# Nanobody mutations against a Streptomonospora alba monooxygenase

The target is a monooxygenase from Streptomonospora alba.

Target sequence: MSGMGDDEEEYHGPATLVAGGAEAEVEVHVSGHFDPLEGGYRWVGRVSADPVADAAYTSGDTAIVLRTPEGHEGRGKLAETNVWGGYRIVGSGTPPFAVPQVTPDED

Starting nanobody, numbered straight along its chain: QVQLVESGGGSVQAGGSLRLSCAASGSGFIINVMGWYRQAPGKQRELVAAIGRNGSTVYADFVKGRFTISRDNAKNTVYLQMNSLKPEDTAVYYCKAIVSTPYDPFDLFDYWGQGTQVTVSS

Modelled complex:
Amino acid sequence: MSGMGDDEEEYHGPATLVAGGAEAEVEVHVSGHFDPLEGGYRWVGRVSADPVADAAYTSGDTAIVLRTPEGHEGRGKLAETNVWGGYRIVGSGTPPFAVPQVTPDED
Amino acid sequence: QVQLVESGGGSVQAGGSLRLSCAASGSGFIINVMGWYRQAPGKQRELVAAIGRNGSTVYADFVKGRFTISRDNAKNTVYLQMNSLKPEDTAVYYCKAIVSTPYDPFDLFDYWGQGTQVTVSS
């Protein structure tokens, strides 16, 4: 039941990307973890290729919102990609997927 | 393994219309983005319009509502309806596709067509 993956939440599947004042339905793979150095939740991922993301990135308007089908929203930004591929996304705070509450007396 | 074939180019007078088509052939891929770029002599190739798998679209500023991109996913074909053409629209128009395999949407490849000439005379 435990394992390194059980402490890290993730989502694979469709999502709505809001970037540059436009929306697109994309495929995403996002995951996150609590970052003890920064004292907050951090999440990262990739979005499938879509012209909305490309236009936003090339215009310098990299702020995004990612919304998954269960209604979770995360705010982040488009980061560099190394090819004509999907963009990397990074965010802090509320992720676009469910994160179970961690009970304080659990070790 | 993906080939793109453009058609519909040609010569028209200013104010006229053309419809470009680009059909993608091949199997075992998902086409994530299709779009049109153009290159006039002595200029860099520039984006005209692009359309995503689910219908999201972007247009270059110079289009100003004159062109419409559309996509028929069943035929793997993208269209560019060009209206109110101006002499400065004269260029070679290239189709581009960004594709992935069905099992990894982040393993991406791009392909270009051979180009089709559009000439707009005053």
């Amino acid at each position: 039941m435990s394992g390194m993956g059980d402490d890290e939440e993730e989502y694979h599947g469709p999502a709505t990307l809001v970037a540059g004042g436009a929306e697109a339905e994309v495929e995403v793979h996002v995951s996150g973890h609590f970052d003890p150095l920064e004292g907050g939740y951090r999440w990262v991922g990739r979005v499938s290729a879509d012209p909305v993301a490309d236009a936003a990135y090339t215009s310098g308007d990299t702020a995004i919102v990612l919304r998954t089908p269960e209604g979770h929203e995360g705010r982040g930004k488009l980061a560099e990609t190394n090819v004509w591929g999907g963009y990397r996304i990074v965010g802090s705070g509320t992720p676009p997927f469910a994160v179970p509450q961690v009970t304080p007396d659990e070790d | 393994q993906v080939q793109l074939v453009e058609s519909g180019g040609g010569s028209v007078q200013a104010g006229g219309s053309l419809r470009l088509s680009c059909a993608a052939s091949g199997s075992g891929f998902i086409i994530n983005v299709m779009g049109w770029y153009r290159q006039a002599p002595g200029k860099q190739r520039e984006l005209v319009a692009a359309i995503g798998r689910n219908g999201s679209t972007v247009y270059a500023d110079f289009v100003k509502g004159r062109f419409t991109i559309s996509r028929d996913n069943a035929k793997n074909t993208v269209y560019l309806q060009m209206n109110s053409l101006k002499p400065e629209d004269t260029a070679v128009y290239y189709c581009k596709a960004i594709v992935s395999t069905p099992y990894d949407p982040f393993d991406l490849f791009d392909y270009w067509g051979q180009g089709t000439q559009v000439t707009v005379s005053s």

Every structure and every binding effect described here is computed; none has been measured.

## Trial 1: Asn32 to Trp, Ile51 to Phe, Asn54 to Val

The starting nanobody is the first working design. One mutation falls in its first binding loop (CDR1), at 32, and two in the second (CDR2), at 51 and 54. How does the set fare?

Prediction: the set is strongly damaging, and the working design stays as it is. Before the change, the side chain of binder Asn54 hydrogen-bonds to the backbone of target Glu25, while Asn32 and Ile51 only graze Ala49 and Pro51. The model finds no dependable placement for the variant, so no new contacts can be read. One likely factor is that valine cannot replace asparagine's hydrogen bond, though the three mutations are not separated.

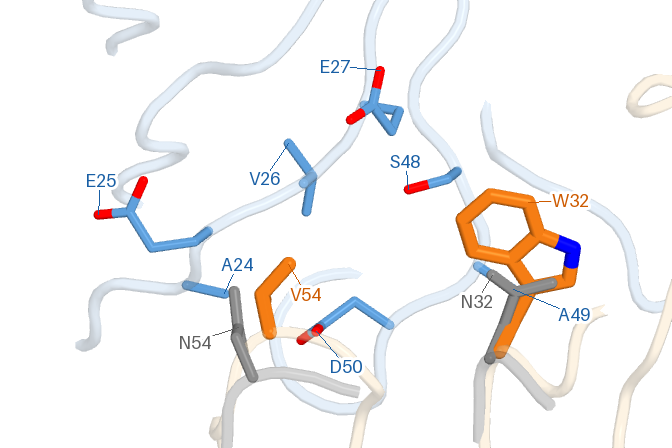
Binder mutations Asn32 to Trp and Asn54 to Val, old side chains gray and new ones orange, laid onto the earlier design's pose near target residues Glu25 and Ala49 in blue. Dashes in these pictures mark polar contacts in a single prediction; the discussion ignores those that don't recur across predictions.

## Trial 2: Ala50 to Tyr, Ile51 to Phe, Val58 to Leu

All three mutations are in CDR2, and each brings a larger side chain. Does the added size help?

Prediction: the variant falls far behind, and nothing is carried forward. In the working design, Ala50 rests on target Pro51, and Val58 touches Pro51, Val52 and Ala55. The variant has no trustworthy pose to compare. Crowding is a reasonable inference, since three side chains grow at once, but any one of them could be responsible.

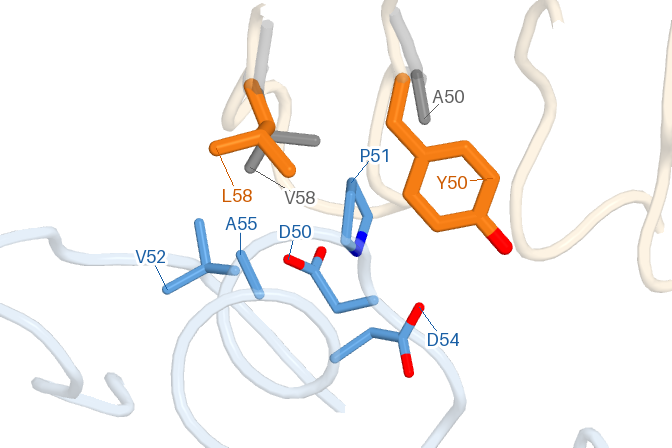
Binder mutations Ala50 to Tyr and Val58 to Leu, laid onto the earlier design's pose near target residues Pro51, Val52 and Ala55.

## Trial 3: Val33 to Trp, Asn54 to Lys

Here a CDR1 valine becomes a large aromatic, and a CDR2 asparagine becomes a charged lysine. What follows?

Prediction: a large loss, so the working design is kept. Val33 sits against target Ala49, Asp50 and Pro51, and Asn54 holds its hydrogen bond to the backbone of Glu25. Neither set of contacts can be traced in the variant, whose placement is uncertain. Tryptophan is much bulkier than valine and may not fit where Val33 lies, but the lysine shares the blame.

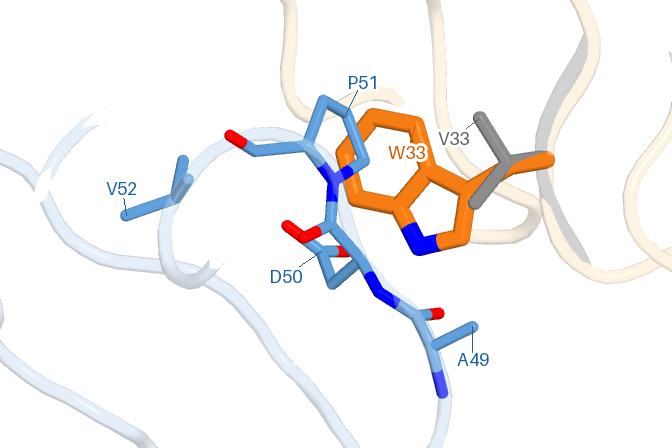
Binder mutation Val33 to Trp, laid onto the earlier design's pose near target residues Ala49, Asp50 and Pro51.

## Trial 4: Asn32 to Tyr, Gly52 to Arg, Ile98 to Val

This trial touches all three binding loops: 32 in CDR1, 52 in CDR2 and 98 in CDR3. Is the combination tolerated?

Prediction: it is not; the modelled interaction gets much weaker, and the working design is unchanged. All three original residues make only glancing contact, Asn32 with target Ala49, Gly52 with Asp50 and Pro51, and Ile98 with Ala49 and Trp84. So little contact is at stake that the old interface does not explain so large a drop, and the variant offers no reliable pose to examine.

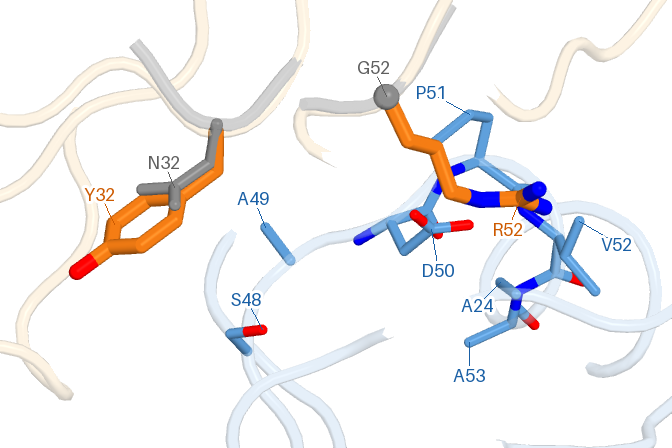
Binder mutations Asn32 to Tyr and Gly52 to Arg, laid onto the earlier design's pose near target residues Ala49, Asp50 and Pro51.

## Trial 5: Asn32 to Asp, Ile98 to Lys, Pro105 to Ile

Two mutations introduce charge, a negative one in CDR1 and a positive one in CDR3. The third swaps one nonpolar CDR3 residue for another. Which way does the balance tip?

Prediction: this variant comes out ahead, a plain gain, and all three mutations join the working design. Lys98 forms a salt bridge with target Asp54, hydrogen-bonds through its side chain to the backbone of Gly85, and touches Ala49 and Tyr87. Asp32 now rests on Ala49, and Ile105 keeps proline's contact with Glu27. Phe109 gains Trp84, while Ala50 and Ser56 lose contacts with Pro51 and Ala24. The attraction between lysine and aspartate probably contributes, but the trial does not isolate it.

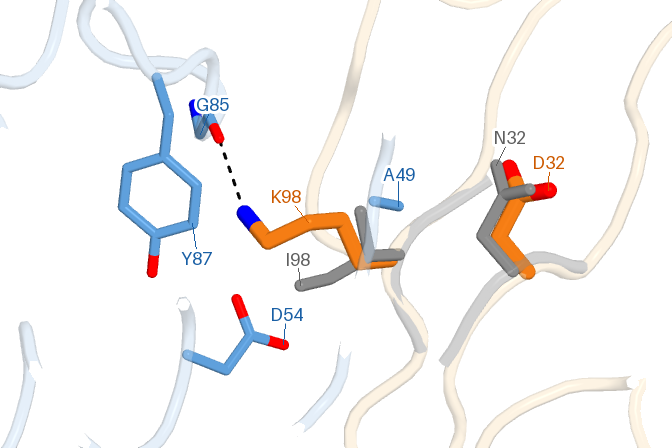
Binder mutations Ile98 to Lys and Asn32 to Asp, with the old binder laid onto the new pose, near target residues Ala49, Asp54, Gly85 and Tyr87.

## Trial 6: Gly52 to Ser, Phe106 to Leu

From the updated design, a CDR2 glycine gains a small polar side chain, and a CDR3 phenylalanine becomes leucine. Can the interface absorb both?

Prediction: the pair is expected to diminish binding severely, and neither mutation is kept. Phe106 touches target Glu27, Val28, His29, Arg46, Val47 and Ser48, whereas Gly52 merely brushes Pro51. The variant's pose is unresolved. Leucine lacks the aromatic ring that may help cover so broad a surface, although the serine is not ruled out.

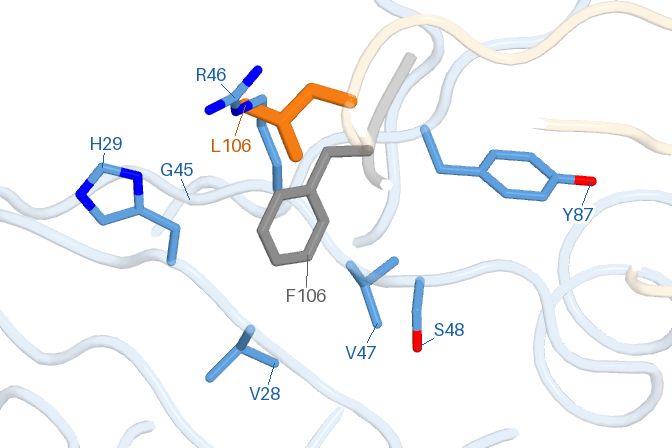
Binder mutation Phe106 to Leu, laid onto the earlier design's pose near target residues Val28, His29, Arg46, Val47 and Ser48.

## Trial 7: Gly52 to Thr, Val58 to Lys, Ile105 to Lys

Two lysines arrive, one in CDR2 and one in CDR3, along with a threonine at 52. Does more positive charge pay off?

Prediction: no, the loss is large, and the working design stands. Val58 lies against target Pro51, Val52 and Ala55, all nonpolar, and Ile105 against Glu27. No firm pose emerges for the variant. A charged lysine at 58 probably suits that nonpolar patch poorly, but the effects of the three mutations remain mixed.

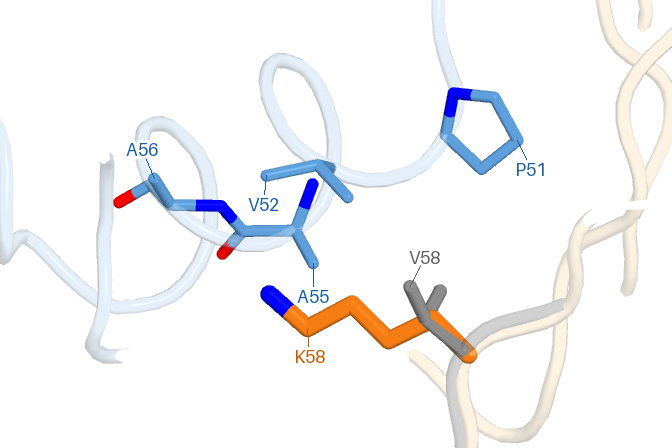
Binder mutation Val58 to Lys, laid onto the earlier design's pose near target residues Pro51, Val52 and Ala55.

## Trial 8: Gly52 to Leu, Lys98 to Asn

The lysine gained in trial 5 becomes a shorter, neutral asparagine, and Gly52 in CDR2 becomes leucine. What does the model make of it?

Prediction: the variant is far behind, so Lys98 and Gly52 both stay. Lys98 has its salt bridge with target Asp54 and its hydrogen bond to the backbone of Gly85. Asparagine carries no charge and cannot form that salt bridge, a likely part of the loss. With Leu52 changed too, and no settled pose, the share is unknown.

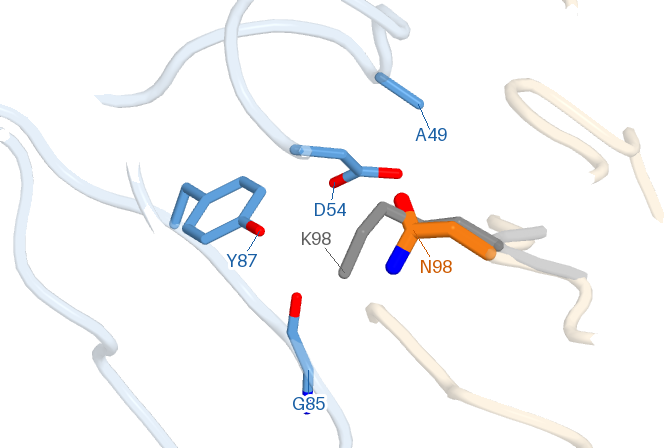
Binder mutation Lys98 to Asn, laid onto the earlier design's pose near target residues Ala49, Asp54, Gly85 and Tyr87.

## Trial 9: Lys98 to Glu, Phe106 to Tyr

Both mutations are in CDR3. One reverses a charge; the other adds a hydroxyl to an aromatic ring. Does either find a use?

Prediction: the pair is highly damaging, and the working design is retained. Glutamate would bring negative charge towards target Asp54, also negative, where lysine had an attraction. Repulsion is therefore a sensible inference. Phe106, with its wide contact from Glu27 to Ser48, is altered as well, and the variant's uncertain placement leaves the two effects tangled.

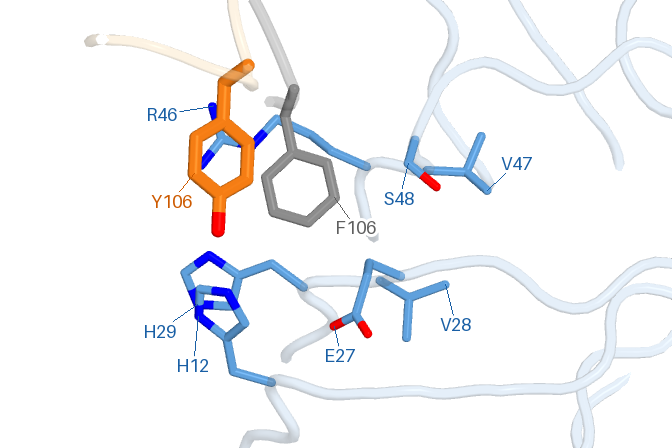
Binder mutation Phe106 to Tyr, laid onto the earlier design's pose near target residues His12, Glu27, His29, Arg46 and Val47.

## Trial 10: Val33 to Pro, Gly52 to Gln, Asp110 to Gly

One residue changes in each binding loop, and two of the mutations involve proline or glycine, which affect backbone freedom. Do the loops cope?

Prediction: a steep loss, with nothing carried forward. Val33 touches target Ala49, Asp50 and Pro51; Asp110 pairs backbone to backbone with Trp84 and lies against Gly85. Proline restricts the backbone, and may disturb the loop around 33. The model gives no dependable pose with which to test that, or to separate the three changes.

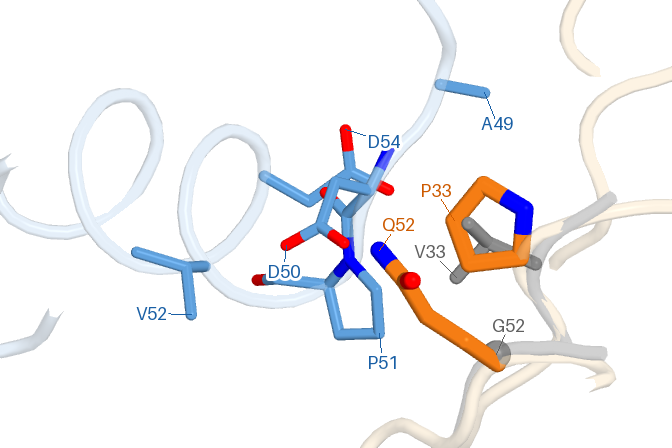
Binder mutations Val33 to Pro and Gly52 to Gln, laid onto the earlier design's pose near target residues Ala49, Asp50 and Pro51.

## Trial 11: Lys98 to Ser, Ile105 to Leu, Phe106 to Trp

Three CDR3 residues change together: a charge is removed, one nonpolar side chain is reshaped and an aromatic is enlarged. Is this an improvement?

Prediction: far from it; the modelled interaction gets much weaker, and the working design holds. Serine cannot make lysine's salt bridge with target Asp54, which plausibly costs something. Ile105's contact with Glu27 and Phe106's broad contact surface are disturbed in the same step, and the variant's position is unclear.

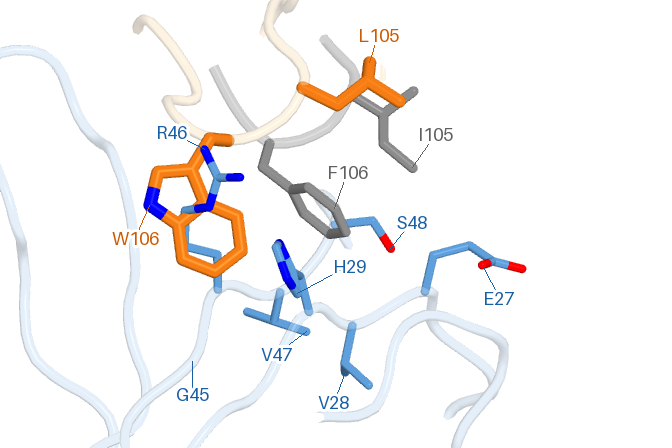
Binder mutations Phe106 to Trp and Ile105 to Leu, laid onto the earlier design's pose near target residues Glu27, Val28, His29, Arg46 and Val47.

## Trial 12: Ser56 to Ile, Phe109 to Tyr

A polar CDR2 serine becomes nonpolar, while a CDR3 phenylalanine gains a hydroxyl. How does the pair score?

Prediction: it falls far behind, and both mutations are dropped. Ser56 only skims target Asp50 and Pro51, and Phe109 rests on Trp84. These modest contacts do not account for the size of the loss, and the variant has no convincing pose to add to them.

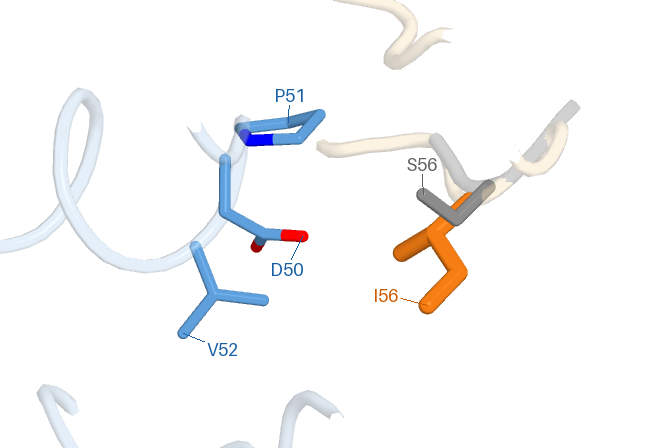
Binder mutation Ser56 to Ile, laid onto the earlier design's pose near target residues Asp50 and Pro51.

## Trial 13: Ala50 to Val, Phe109 to Tyr

The same tyrosine returns at 109, this time beside a slightly larger nonpolar residue at 50 in CDR2. Does the new partner matter?

Prediction: the pair is advantageous, a plain gain, and both mutations enter the working design. Val50 now sits firmly on target Pro51, which Ala50 only grazed, and Tyr109 keeps the contact with Trp84. Elsewhere, Leu47 in the framework gains Thr58, and Leu108 gains Gly86 and Tyr87. Valine's extra bulk probably helps at Pro51. Since Tyr109 is accepted here, Ile56 becomes the likelier problem in trial 12, though neither was tried alone.

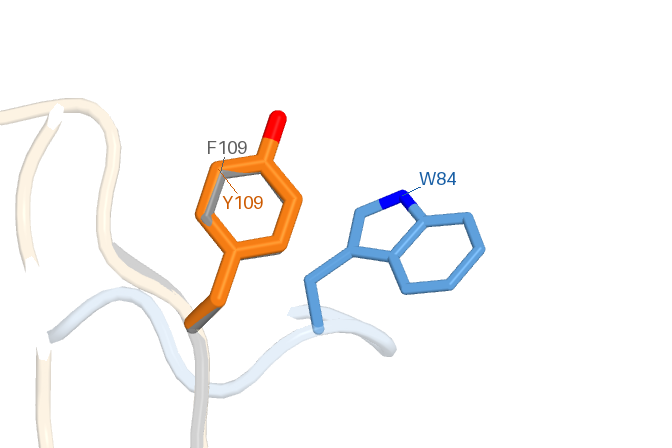
Binder mutation Phe109 to Tyr, near target residue Trp84.

## Trial 14: Val58 to Ala, Leu108 to Phe

One nonpolar side chain shrinks in CDR2, and another becomes a larger aromatic in CDR3. Do they compensate for each other?

Prediction: the variant does far worse, so Val58 and Leu108 remain. This time the new contacts can be read. Ala58 keeps target Pro51 but loses Val52 and Ala55, as its smaller size would suggest. Phe108 gains Ser48 and loses Tyr87. Other contacts vanish too: Tyr37 with Thr58, Leu47 with Ala55, and the salt bridge between Lys96 and Asp54. Which mutation causes those wider losses is unclear.

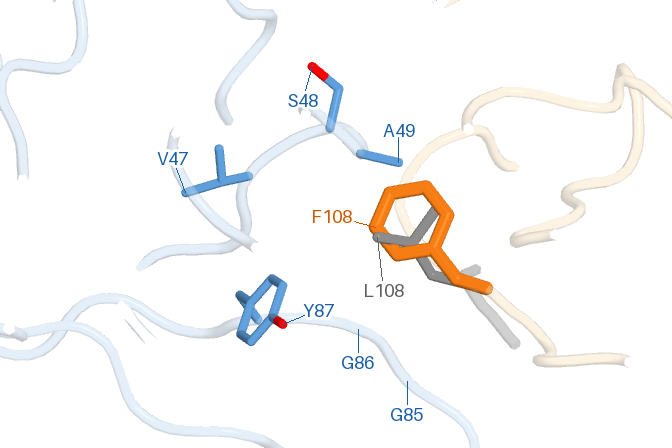
Binder mutation Leu108 to Phe, near target residues Ser48, Ala49, Gly86 and Tyr87.

## Trial 15: Asp32 to Val, Val33 to Tyr, Ile51 to Tyr

Two neighbours in CDR1 and one residue in CDR2 change, with two tyrosines among the replacements. Does the site welcome them?

Prediction: binding is expected to drop sharply, and the working design is untouched. Asp32 rests on target Ala49, Val33 on Ala49, Asp50 and Pro51, and Ile51 barely reaches Pro51. Tyrosine is much larger than valine and may crowd position 33, but without a solid pose the three cannot be told apart.

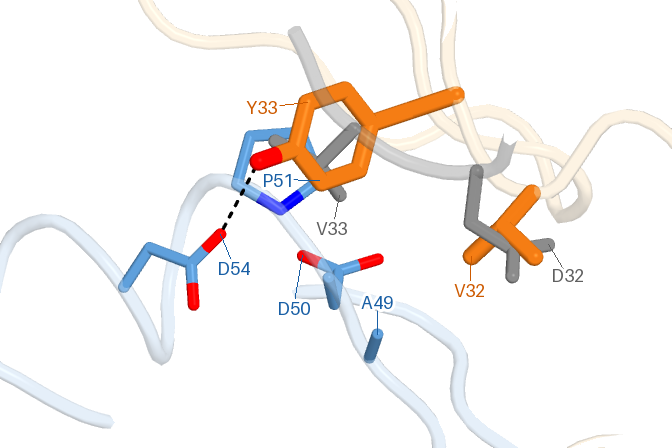
Binder mutations Val33 to Tyr and Asp32 to Val, near target residues Ala49, Asp50 and Pro51.

## Trial 16: Phe106 to Tyr, Leu108 to Gly

Tyrosine is tried again at 106, now with a glycine at 108 that removes the side chain altogether. What is the result?

Prediction: a large loss, and neither mutation is adopted. Phe106 by now touches target His12 as well as Glu27, Val28, His29, Arg46, Val47 and Ser48, and Leu108 meets Ala49, Gly86 and Tyr87. Glycine has no side chain with which to keep Leu108's contacts, a probable cost. The tyrosine may add its own, and the pose is too uncertain to say.

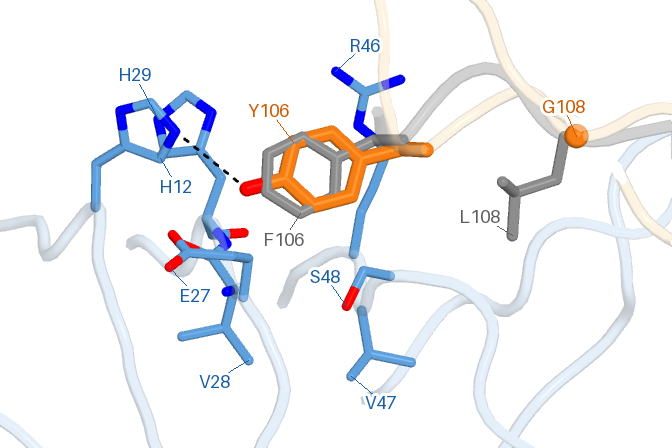
Binder mutations Phe106 to Tyr and Leu108 to Gly, near target residues His12, Glu27, His29, Arg46 and Val47.

## Trial 17: Gly52 to Asp, Asp110 to Ile

A negative charge appears at 52 in CDR2, and another disappears at 110 in CDR3. Is the exchange neutral?

Prediction: it is heavily damaging, and the working design survives intact. Gly52 only brushes target Pro51. Asp110 pairs with Trp84 through its backbone, which isoleucine also has, so the known contacts do not explain the loss. The variant's unsettled pose sheds no further light.

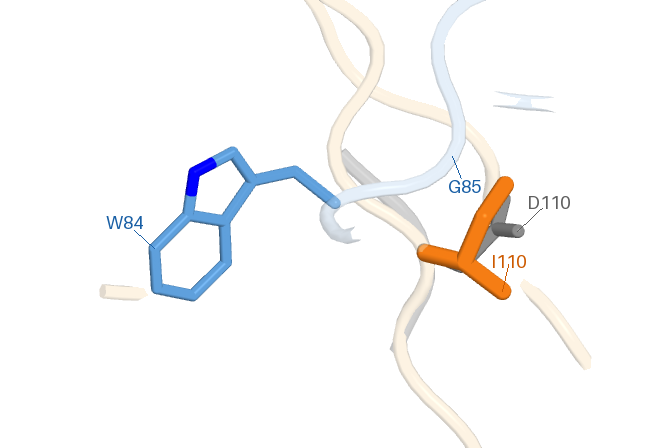
Binder mutation Asp110 to Ile, laid onto the earlier design's pose near target residues Trp84 and Gly85.

## The final design

The best design overall is the one reached in trial 13. It carries Asp32, Val50, Lys98, Ile105 and Tyr109, and is predicted to be far better than the start, with moderate confidence in its modelled interface.

Final sequence: QVQLVESGGGSVQAGGSLRLSCAASGSGFIIDVMGWYRQAPGKQRELVAVIGRNGSTVYADFVKGRFTISRDNAKNTVYLQMNSLKPEDTAVYYCKAKVSTPYDIFDLYDYWGQGTQVTVSS

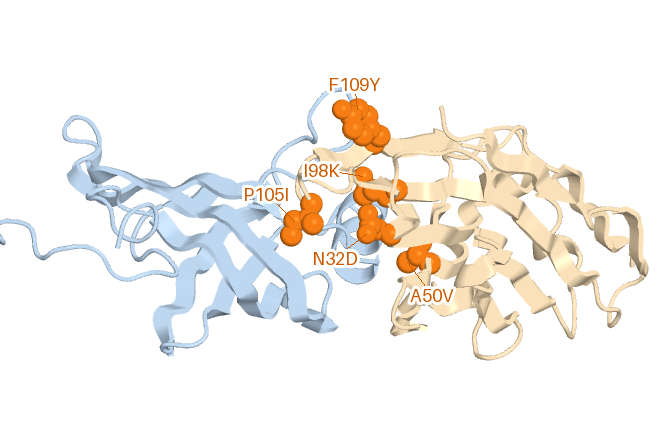
The whole final complex, target pale blue and binder pale orange, with the side chains that differ from the start as orange spheres.

## What this target wants from a binder

The predictions favor compact nonpolar side chains around target Pro51. Val33, Val50 and Val58 all touch it, and every set that replaces Val33 or Val58 loses. At 50, valine appears in a winning pair and tyrosine in a losing set.

Near target Asp54, they favor a positive charge. Lys98 arrives in a winning set, and sets with asparagine, glutamate or serine in its place all lose. Lys96 also pairs with Asp54 in the final model, as Asp104 does with target Arg46.

On the strand residues from Glu27 to Val47, phenylalanine at 106 looks best: sets with leucine, tyrosine or tryptophan there all fall behind. Ile105 is favored beside it, touching Glu27. Leu108 suits Ala49, Gly86 and Tyr87 better than the phenylalanine or glycine tried in losing pairs. An aromatic at 109 meets Trp84, and Asp110 is best left alone, though its contacts do not show why.

The designs to avoid, on these predictions, put bulk at 33, charge at 58, or a neutral or negative residue at 98. Gly52 also merits caution: six different replacements all sit in losing sets, yet it scarcely touches the target and was never changed alone. Because mutations came in groups throughout, these are preferences to test one at a time, not settled rules.